# Editing a minibinder against an OmpA family protein

A lone tyrosine sits on a helix of the target, an OmpA family protein from Gammaproteobacteria, at a site that also takes in an exposed strand edge and several arginines. The 71-residue starting minibinder pairs its first strand with that edge and lays two helices alongside. All structures here are predictions, and each outcome is computed from the modelled interface rather than measured.

Target sequence: MLARRVLIEGHTDSVGNAQSNQRLSERRADSVRSYLTRQGISPDRLSTSGMGEARPIATNEDASGRQQNRRVEVIIENAPDRSVGGS

Starting binder: PIRFILPEDFNFPPISPNPPYPSVSGVPFVEYVEENGEEGLSEEQKKIFRKARKSLRKFLKEFRKELEENQ

Predicted complex (target, then binder):
Amino acid sequence: MLARRVLIEGHTDSVGNAQSNQRLSERRADSVRSYLTRQGISPDRLSTSGMGEARPIATNEDASGRQQNRRVEVIIENAPDRSVGGS
Amino acid sequence: PIRFILPEDFNFPPISPNPPYPSVSGVPFVEYVEENGEEGLSEEQKKIFRKARKSLRKFLKEFRKELEENQ
């Protein structure tokens, strides 16, 4: 049985410079990864990515939208298709 | 894919002038308090901690359920 992979994406709003937001998003994702590992989730299943400010889900033009963009997304990927097993 | 969103805008006040984590994420705050106890926290900080911990516990429960049930 192939274990499902988990992607942890950190995100910021558009305030500040892009390089700082990239680093912040990476730290957010890593903090969640560390937490999940301490809670017993295998580190082999986890990968992190900092998206900086590049992937907003709401407008950055008001405080409410920026608050929504300041987030971490935890994504359980679809199980691998058994057709990859071959032969 | 199944997607969970964890907001990082909990407005966590700093616990000390030099905390082990910046006040930019709820997870390091919750971990710090779990390691050091609620002793020395204001009532406002205790409320923030308990809310954040409850949110993380709820996320973890649902996350494990999805991770194990979709084999």

Edits always refer to the binder. Each mutant is built on the working design, the best so far, and compared with it.

## Mutant 1

p.Leu6Ser/p.Leu56Gln/p.Phe59Leu is predicted to be very harmful. Before the edits, strand residue Leu6 rests against target Val32, Val72 and Val74, while in the binder's second helix Leu56 meets target Tyr35 and Phe59 meets target Leu36 and Val74. The mutant cannot be placed reliably on the target. Stripping so much hydrophobic surface is a plausible cause, though no single edit can be blamed.

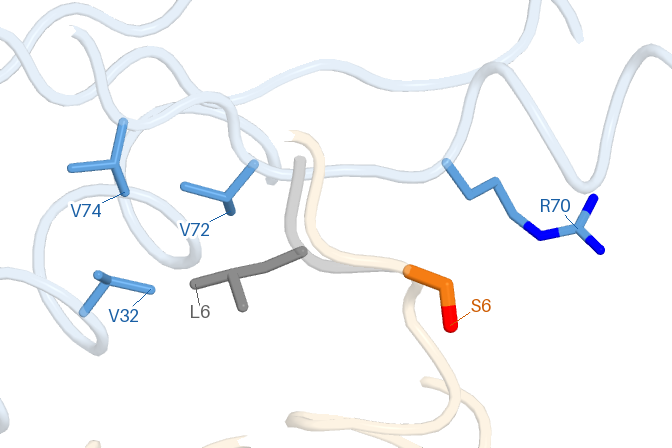
p.Leu6Ser, overlaid on the earlier pose near target Val32, Val72 and Val74, with the old side chain gray, the new one orange and target residues blue. The close-ups each come from a single predicted structure, whose polar contacts are dashed; the discussion ignores those that don't recur across predictions.

## Mutant 2

With p.Phe10Glu, predicted binding is stronger. The loop phenylalanine has no stable partner, whereas glutamate lies against target Arg70, and nearby binder Glu8 gains a backbone hydrogen bond to target Gln67. An acid probably suits this arginine-rich patch better than an idle ring. This becomes the working design.

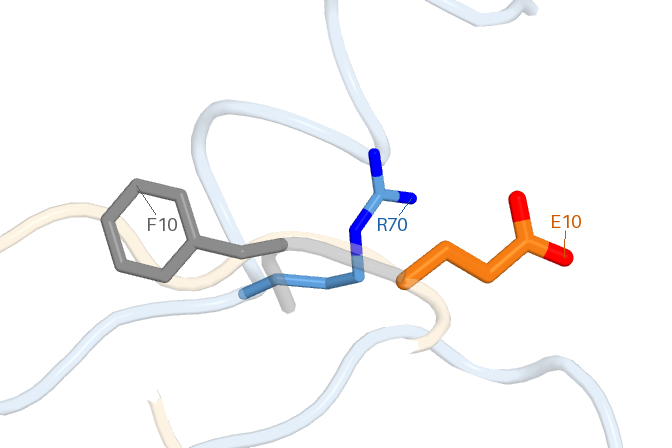
p.Phe10Glu beside target Arg70, with the old binder overlaid on the new pose.

## Mutant 3

p.Pro1Ala/p.Leu60Val/p.Phe63Tyr is expected to be a much weaker binder. Phe63, in the second helix, occupies a hydrophobic pocket of target Val6, Leu36, Ile41, Val74 and Ile76. Tyrosine loses Leu36 and Val74, perhaps because its hydroxyl is awkward to bury. The shorter Val60 also loses target Tyr35, while position 1 stays peripheral.

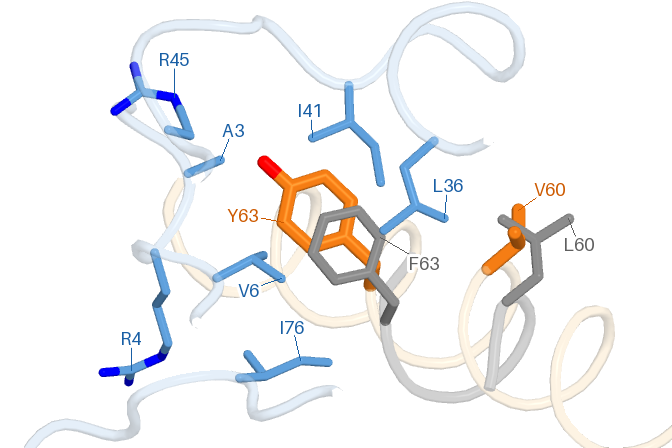
p.Phe63Tyr and p.Leu60Val near target Val6, Leu36, Ile41 and Ile76, with the old binder overlaid on the new pose.

## Mutant 4

Predicted binding is weaker for p.Glu8Asp/p.Glu66Leu/p.Asn70Asp. In the loop, Asp8 forms a salt bridge with target Arg28 but gives up glutamate's packing against target Arg70, Arg71 and Val72. Leu66 trades a backbone hydrogen bond to target Arg4 for contact with target Ile76, and Asp70 pairs with that arginine. The new charge pairs apparently do not repay the losses.

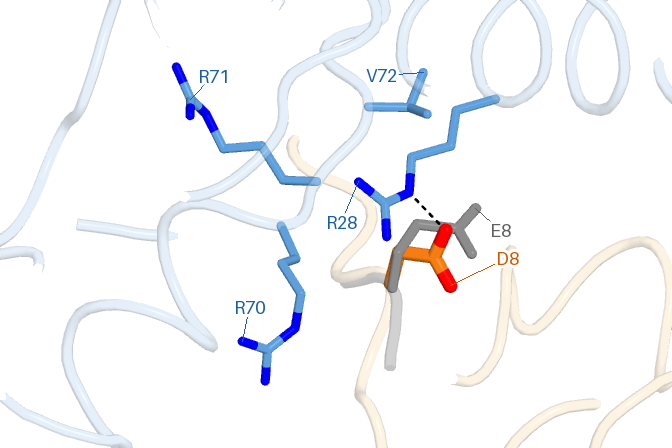
p.Glu8Asp among target Arg28, Arg70, Arg71 and Val72.

## Mutant 5

p.Ser25Asp/p.Pro28Glu/p.Phe63Leu is predicted to be harmless, with no clear gain. Asp25 and Glu28, around the start of the binder's first helix, hydrogen-bond to target Ser31, and Glu28 adds a salt bridge with target Arg27. Leu63 no longer reaches target Val6 or Val74. Polar gains may be offsetting a less filled pocket. The working design stays.

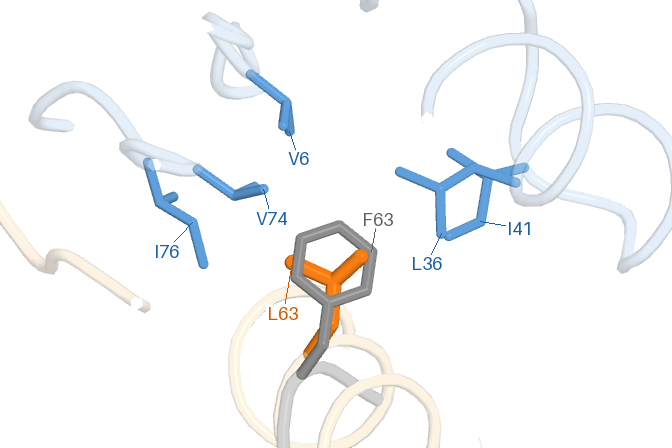
p.Phe63Leu among target Val6, Leu36, Ile41, Val74 and Ile76.

## Mutant 6

p.Pro1Glu/p.Ile2Tyr/p.Phe63Glu is predicted to be severely harmful. Glu1 touches target Ile75, and Tyr2 preserves the backbone pairing with target Ile76. Glu63 forms salt bridges with target Arg4 and Arg45 but keeps only Ile41 of the pocket. Abandoning that hydrophobic surface is the likeliest cost.

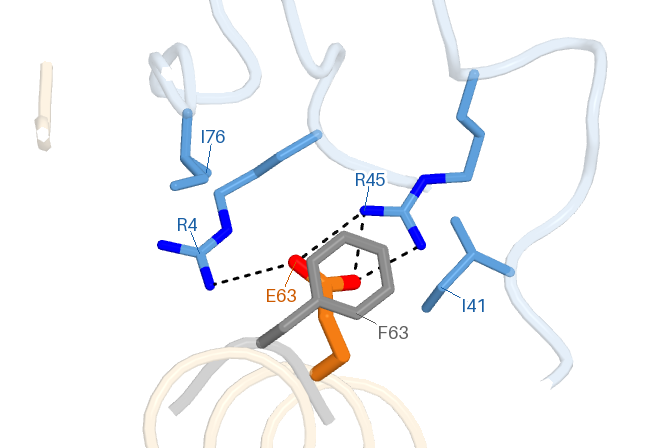
p.Phe63Glu near target Arg4, Ile41, Arg45 and Ile76, with the old binder overlaid on the new pose.

## Mutant 7

p.Ser25Thr/p.Pro28Glu/p.Glu31Met is expected to be a stronger binder. Thr25 lies against target Arg27 and Arg28 and hydrogen-bonds to target Ser31, while Glu28 again pairs with Arg27. Where Glu31 only grazes the target helix, methionine spreads over its Ser34, Tyr35 and Arg38. Binder Glu35 also gains a salt bridge with Arg38. Better coverage of this helix probably explains the gain, and all three edits are carried forward.

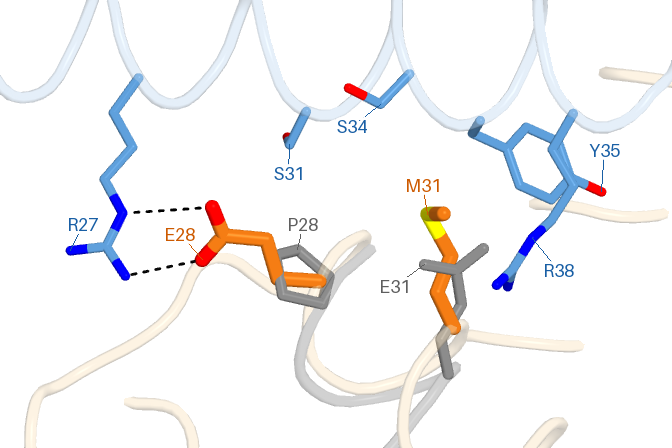
p.Glu31Met and p.Pro28Glu along target Arg27, Ser31, Ser34, Tyr35 and Arg38.

## Mutant 8

p.Met31Pro leaves predicted binding about the same. Proline loses target Ser34 but still covers target Tyr35 and Arg38, suggesting that methionine's full length is dispensable. The working design keeps Met31.

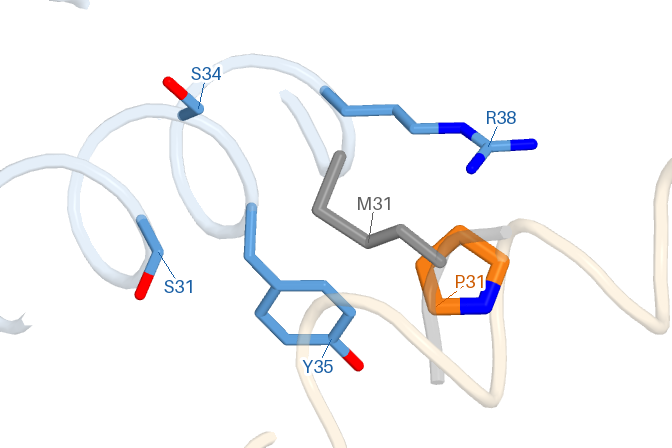
p.Met31Pro facing target Ser31, Ser34, Tyr35 and Arg38.

## Mutant 9

p.Phe4Leu/p.Ile5Thr/p.Asp9Gly is predicted to be helpful. In the strand, Leu4 retains the backbone pairing with target Val74 but loses the ring's packing on Val74 and Ile76, and Thr5 meets target Arg71 as isoleucine does. Asp9 makes only glancing contact, whereas the Gly9 backbone hydrogen-bonds to target Arg28 and Arg70. Glycine's flexibility may let the loop settle, although its contribution is not isolated. All three edits join the working design.

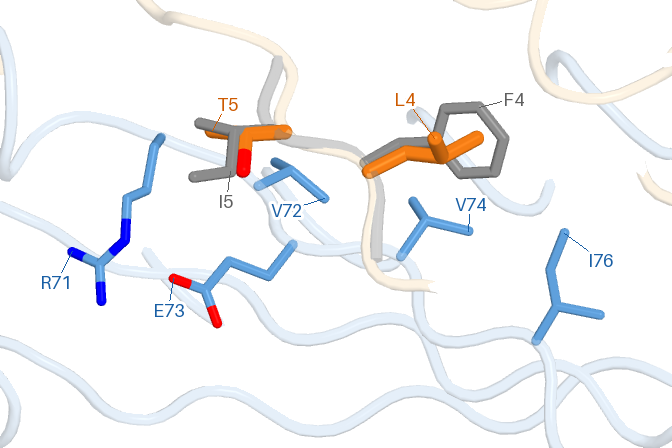
p.Phe4Leu and p.Ile5Thr along target Arg71, Val72, Glu73, Val74 and Ile76.

## Mutant 10

With p.Phe63Leu alone, predicted binding is weaker. Leucine keeps target Leu36, Ile41 and Ile76 but falls short of Val6 and Val74. The pocket seems to need the full ring, which supports the idea that the other edits in mutant 5 mask a cost.

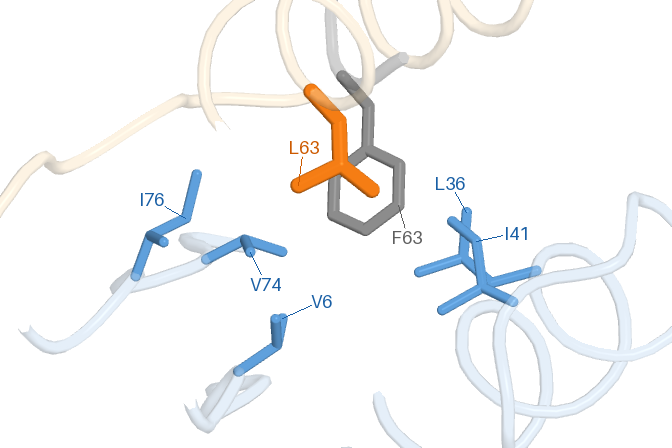
p.Phe63Leu in the pocket of target Val6, Leu36, Ile41, Val74 and Ile76.

## Mutant 11

p.Leu6Phe is expected to be a far weaker binder. The ring keeps the backbone pairing with target Val72 and adds packing against target Val32, Tyr35, Val72 and Val74. However, binder Thr5 loses target Arg71, and binder Glu8 loses its packing on target Arg28 and its bond to target Gln67. The extra bulk may be prying the strand and loop out of position.

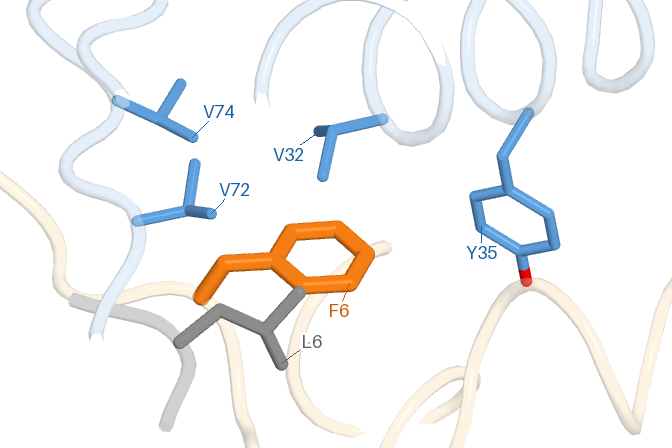
p.Leu6Phe among target Val32, Tyr35, Val72 and Val74.

## Mutant 12

p.Ile2Tyr/p.Leu56Glu/p.Arg64Lys is predicted to be harmful. Tyr2 adds packing on target Ile76, but Glu56 only brushes target Tyr35, and Lys64 lacks arginine's hydrogen bond to the backbone of target Gln39. Those losses along the binder's second helix probably outweigh the gain.

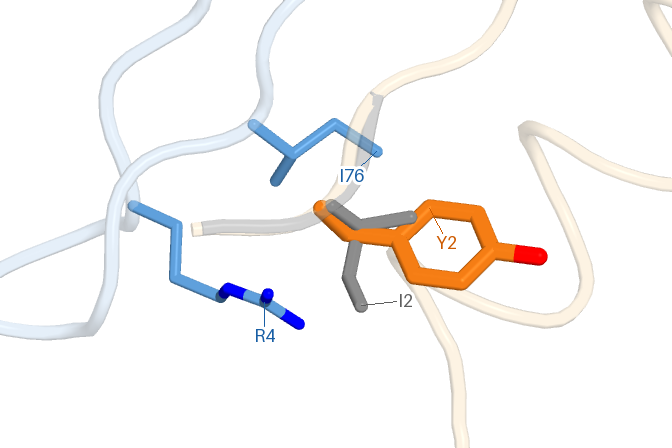
p.Ile2Tyr near target Arg4 and Ile76.

## Mutant 13

Predicted binding is much weaker with p.Glu10Asp/p.Glu35Leu/p.Leu56Phe. Asp10 keeps a salt bridge with target Arg70 but drops the backbone bond to target Arg28. Leu35 cannot maintain the charge pair with target Arg38, and Phe56 scarcely meets target Tyr35. Binder Arg64 also releases target Gln39, so the damage appears spread across the interface.

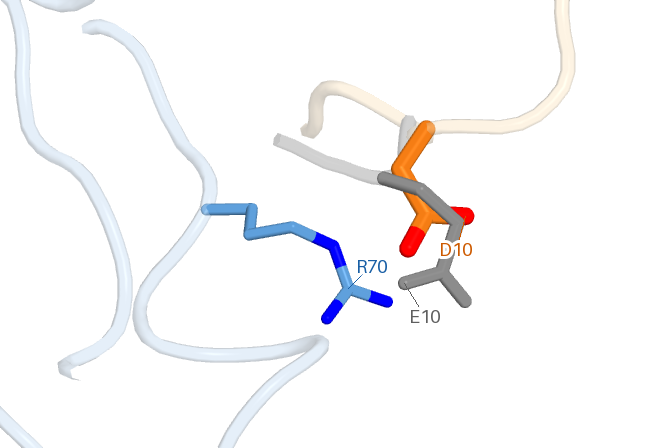
p.Glu10Asp beside target Arg70.

## Mutant 14

p.Arg3Ile/p.Leu6Phe/p.Glu28Lys is predicted to be highly harmful. Ile3 still rests on target Ile75 but forfeits the salt bridge with target Glu73. Lys28 loses the one with target Arg27, placing a positive charge where an acid was paired. Phe6 shows only backbone pairing here and, given mutant 11, could account for much of the drop.

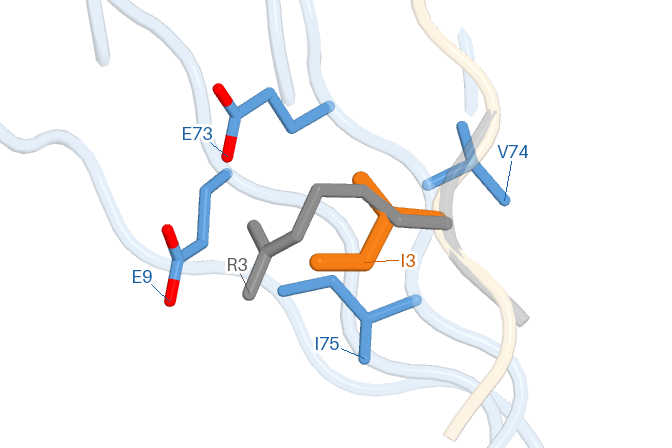
p.Arg3Ile near target Glu9, Glu73, Val74 and Ile75.

## Mutant 15

p.Ile2Val/p.Thr5Trp/p.Phe59Trp is expected to be a weaker binder. Val2 keeps its backbone pairing, Trp5 reaches target Ile57 as well as Arg71, and Trp59 retains target Leu36 and Val74. Yet binder Gly9 loses its bond to target Arg28, and binder Glu10 its salt bridge with target Arg70. The larger rings may displace the loop.

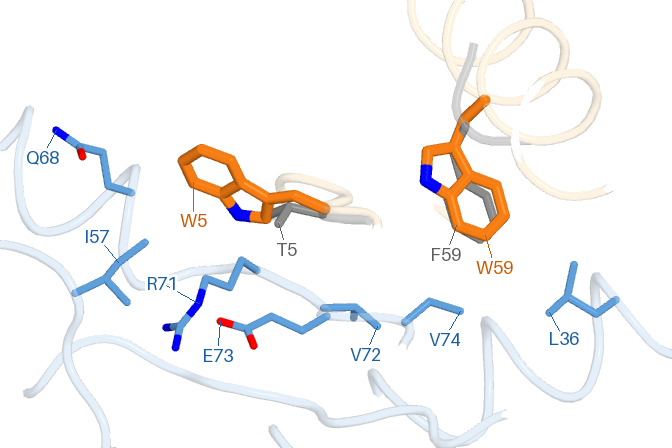
p.Thr5Trp and p.Phe59Trp near target Leu36, Ile57, Arg71 and Val74.

## Mutant 16

For p.Arg3Thr/p.Glu8Val/p.Phe12Tyr, predicted binding is weaker. Thr3 and Val8 still touch the target but lose the salt bridges with its Glu73 and Arg28, respectively. Loop residue Tyr12 leaves target Ser20, and binder Glu10 stops pairing with target Arg70. Neutral packing seems a poor substitute for matched charges here.

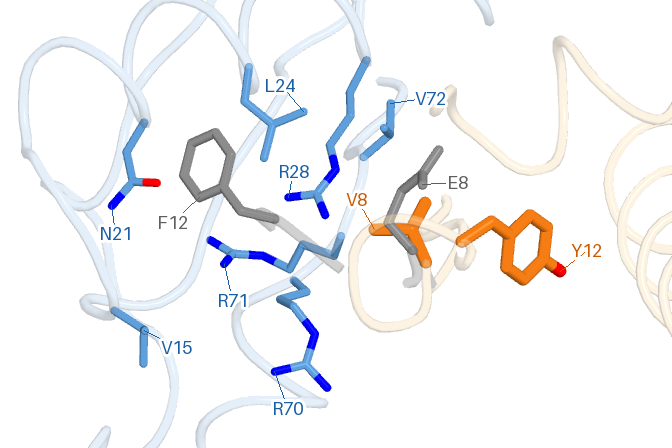
p.Glu8Val and p.Phe12Tyr near target Asn21, Leu24, Arg28 and Arg70.

## Mutant 17

p.Leu4Phe/p.Val24Ile/p.Leu56Glu is predicted to be harmful. Phe4 regains target Ile76, Glu56 both touches and hydrogen-bonds to target Tyr35, and Ile24 loses an already marginal contact. These changes do not explain the decline, though elsewhere binder Gly9 and Thr25 lose contacts with target Arg28 and Arg27.

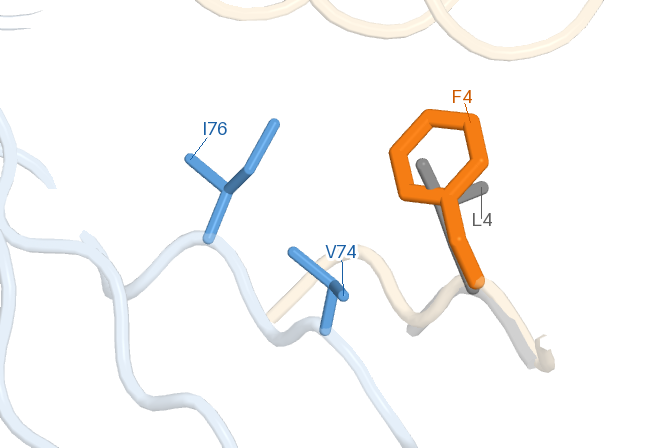
p.Leu4Phe beside target Val74 and Ile76.

## Mutant 18

p.Pro13Leu is predicted to be harmless. Neither side chain makes lasting contact with the target, which probably explains why this loop position tolerates the swap. The working design keeps proline.

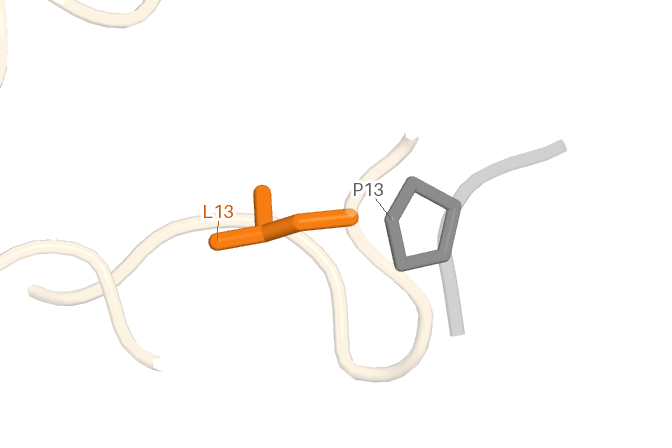
p.Pro13Leu, with no target residue close enough to be drawn.

## Mutant 19

p.Thr5Gln/p.Phe59Leu/p.Leu67Asp is expected to be a weaker binder. Gln5 only skims target Arg71, Leu59 keeps target Leu36 and Val74, and Asp67 gives up leucine's hold on target Arg45 and Ile76. Binder Phe63, Arg64 and Glu66 also lose contacts, suggesting that the end of the second helix loosens.

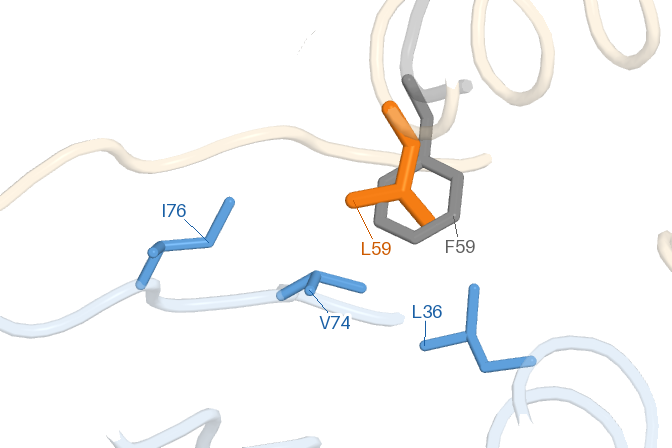
p.Phe59Leu near target Leu36, Val74 and Ile76, with the old binder overlaid on the new pose.

## What the target wants

The best design overall is mutant 9, carrying p.Phe4Leu/p.Ile5Thr/p.Asp9Gly/p.Phe10Glu/p.Ser25Thr/p.Pro28Glu/p.Glu31Met. Its predicted binding is far stronger than the starting binder's, and its interface is modelled with confidence.

Final binder: PIRLTLPEGENFPPISPNPPYPSVTGVEFVMYVEENGEEGLSEEQKKIFRKARKSLRKFLKEFRKELEENQ

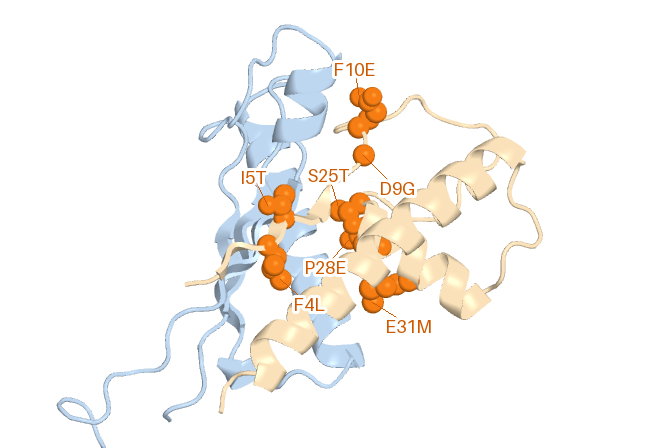
The final complex, with the target pale blue, the binder pale orange and side chains that differ from the start as orange spheres.

The predictions favor a binder strand whose positions 2, 4 and 6 pair through the backbone with target Ile76, Val74 and Val72, and a second helix that fills the neighbouring hydrophobic pocket. Single edits give the firmest guidance: leucine rather than phenylalanine at binder position 6, phenylalanine rather than leucine at 63, and glutamate rather than phenylalanine at 10, beside target Arg70.

Grouped edits suggest, less certainly, keeping binder Glu8, Glu28 and Glu35 opposite target Arg28, Arg27 and Arg38, and binder Arg3 opposite target Glu73. They also favor a flexible Gly9, a hydrogen-bonding Thr25, and nonpolar binder side chains at 31, 56 and 60 around target Tyr35, with Phe59 and Leu67 flanking the pocket. The models argue against polar groups at binder position 63, extra bulk that disturbs the strand and its following loop, and new contacts bought at the expense of established ones.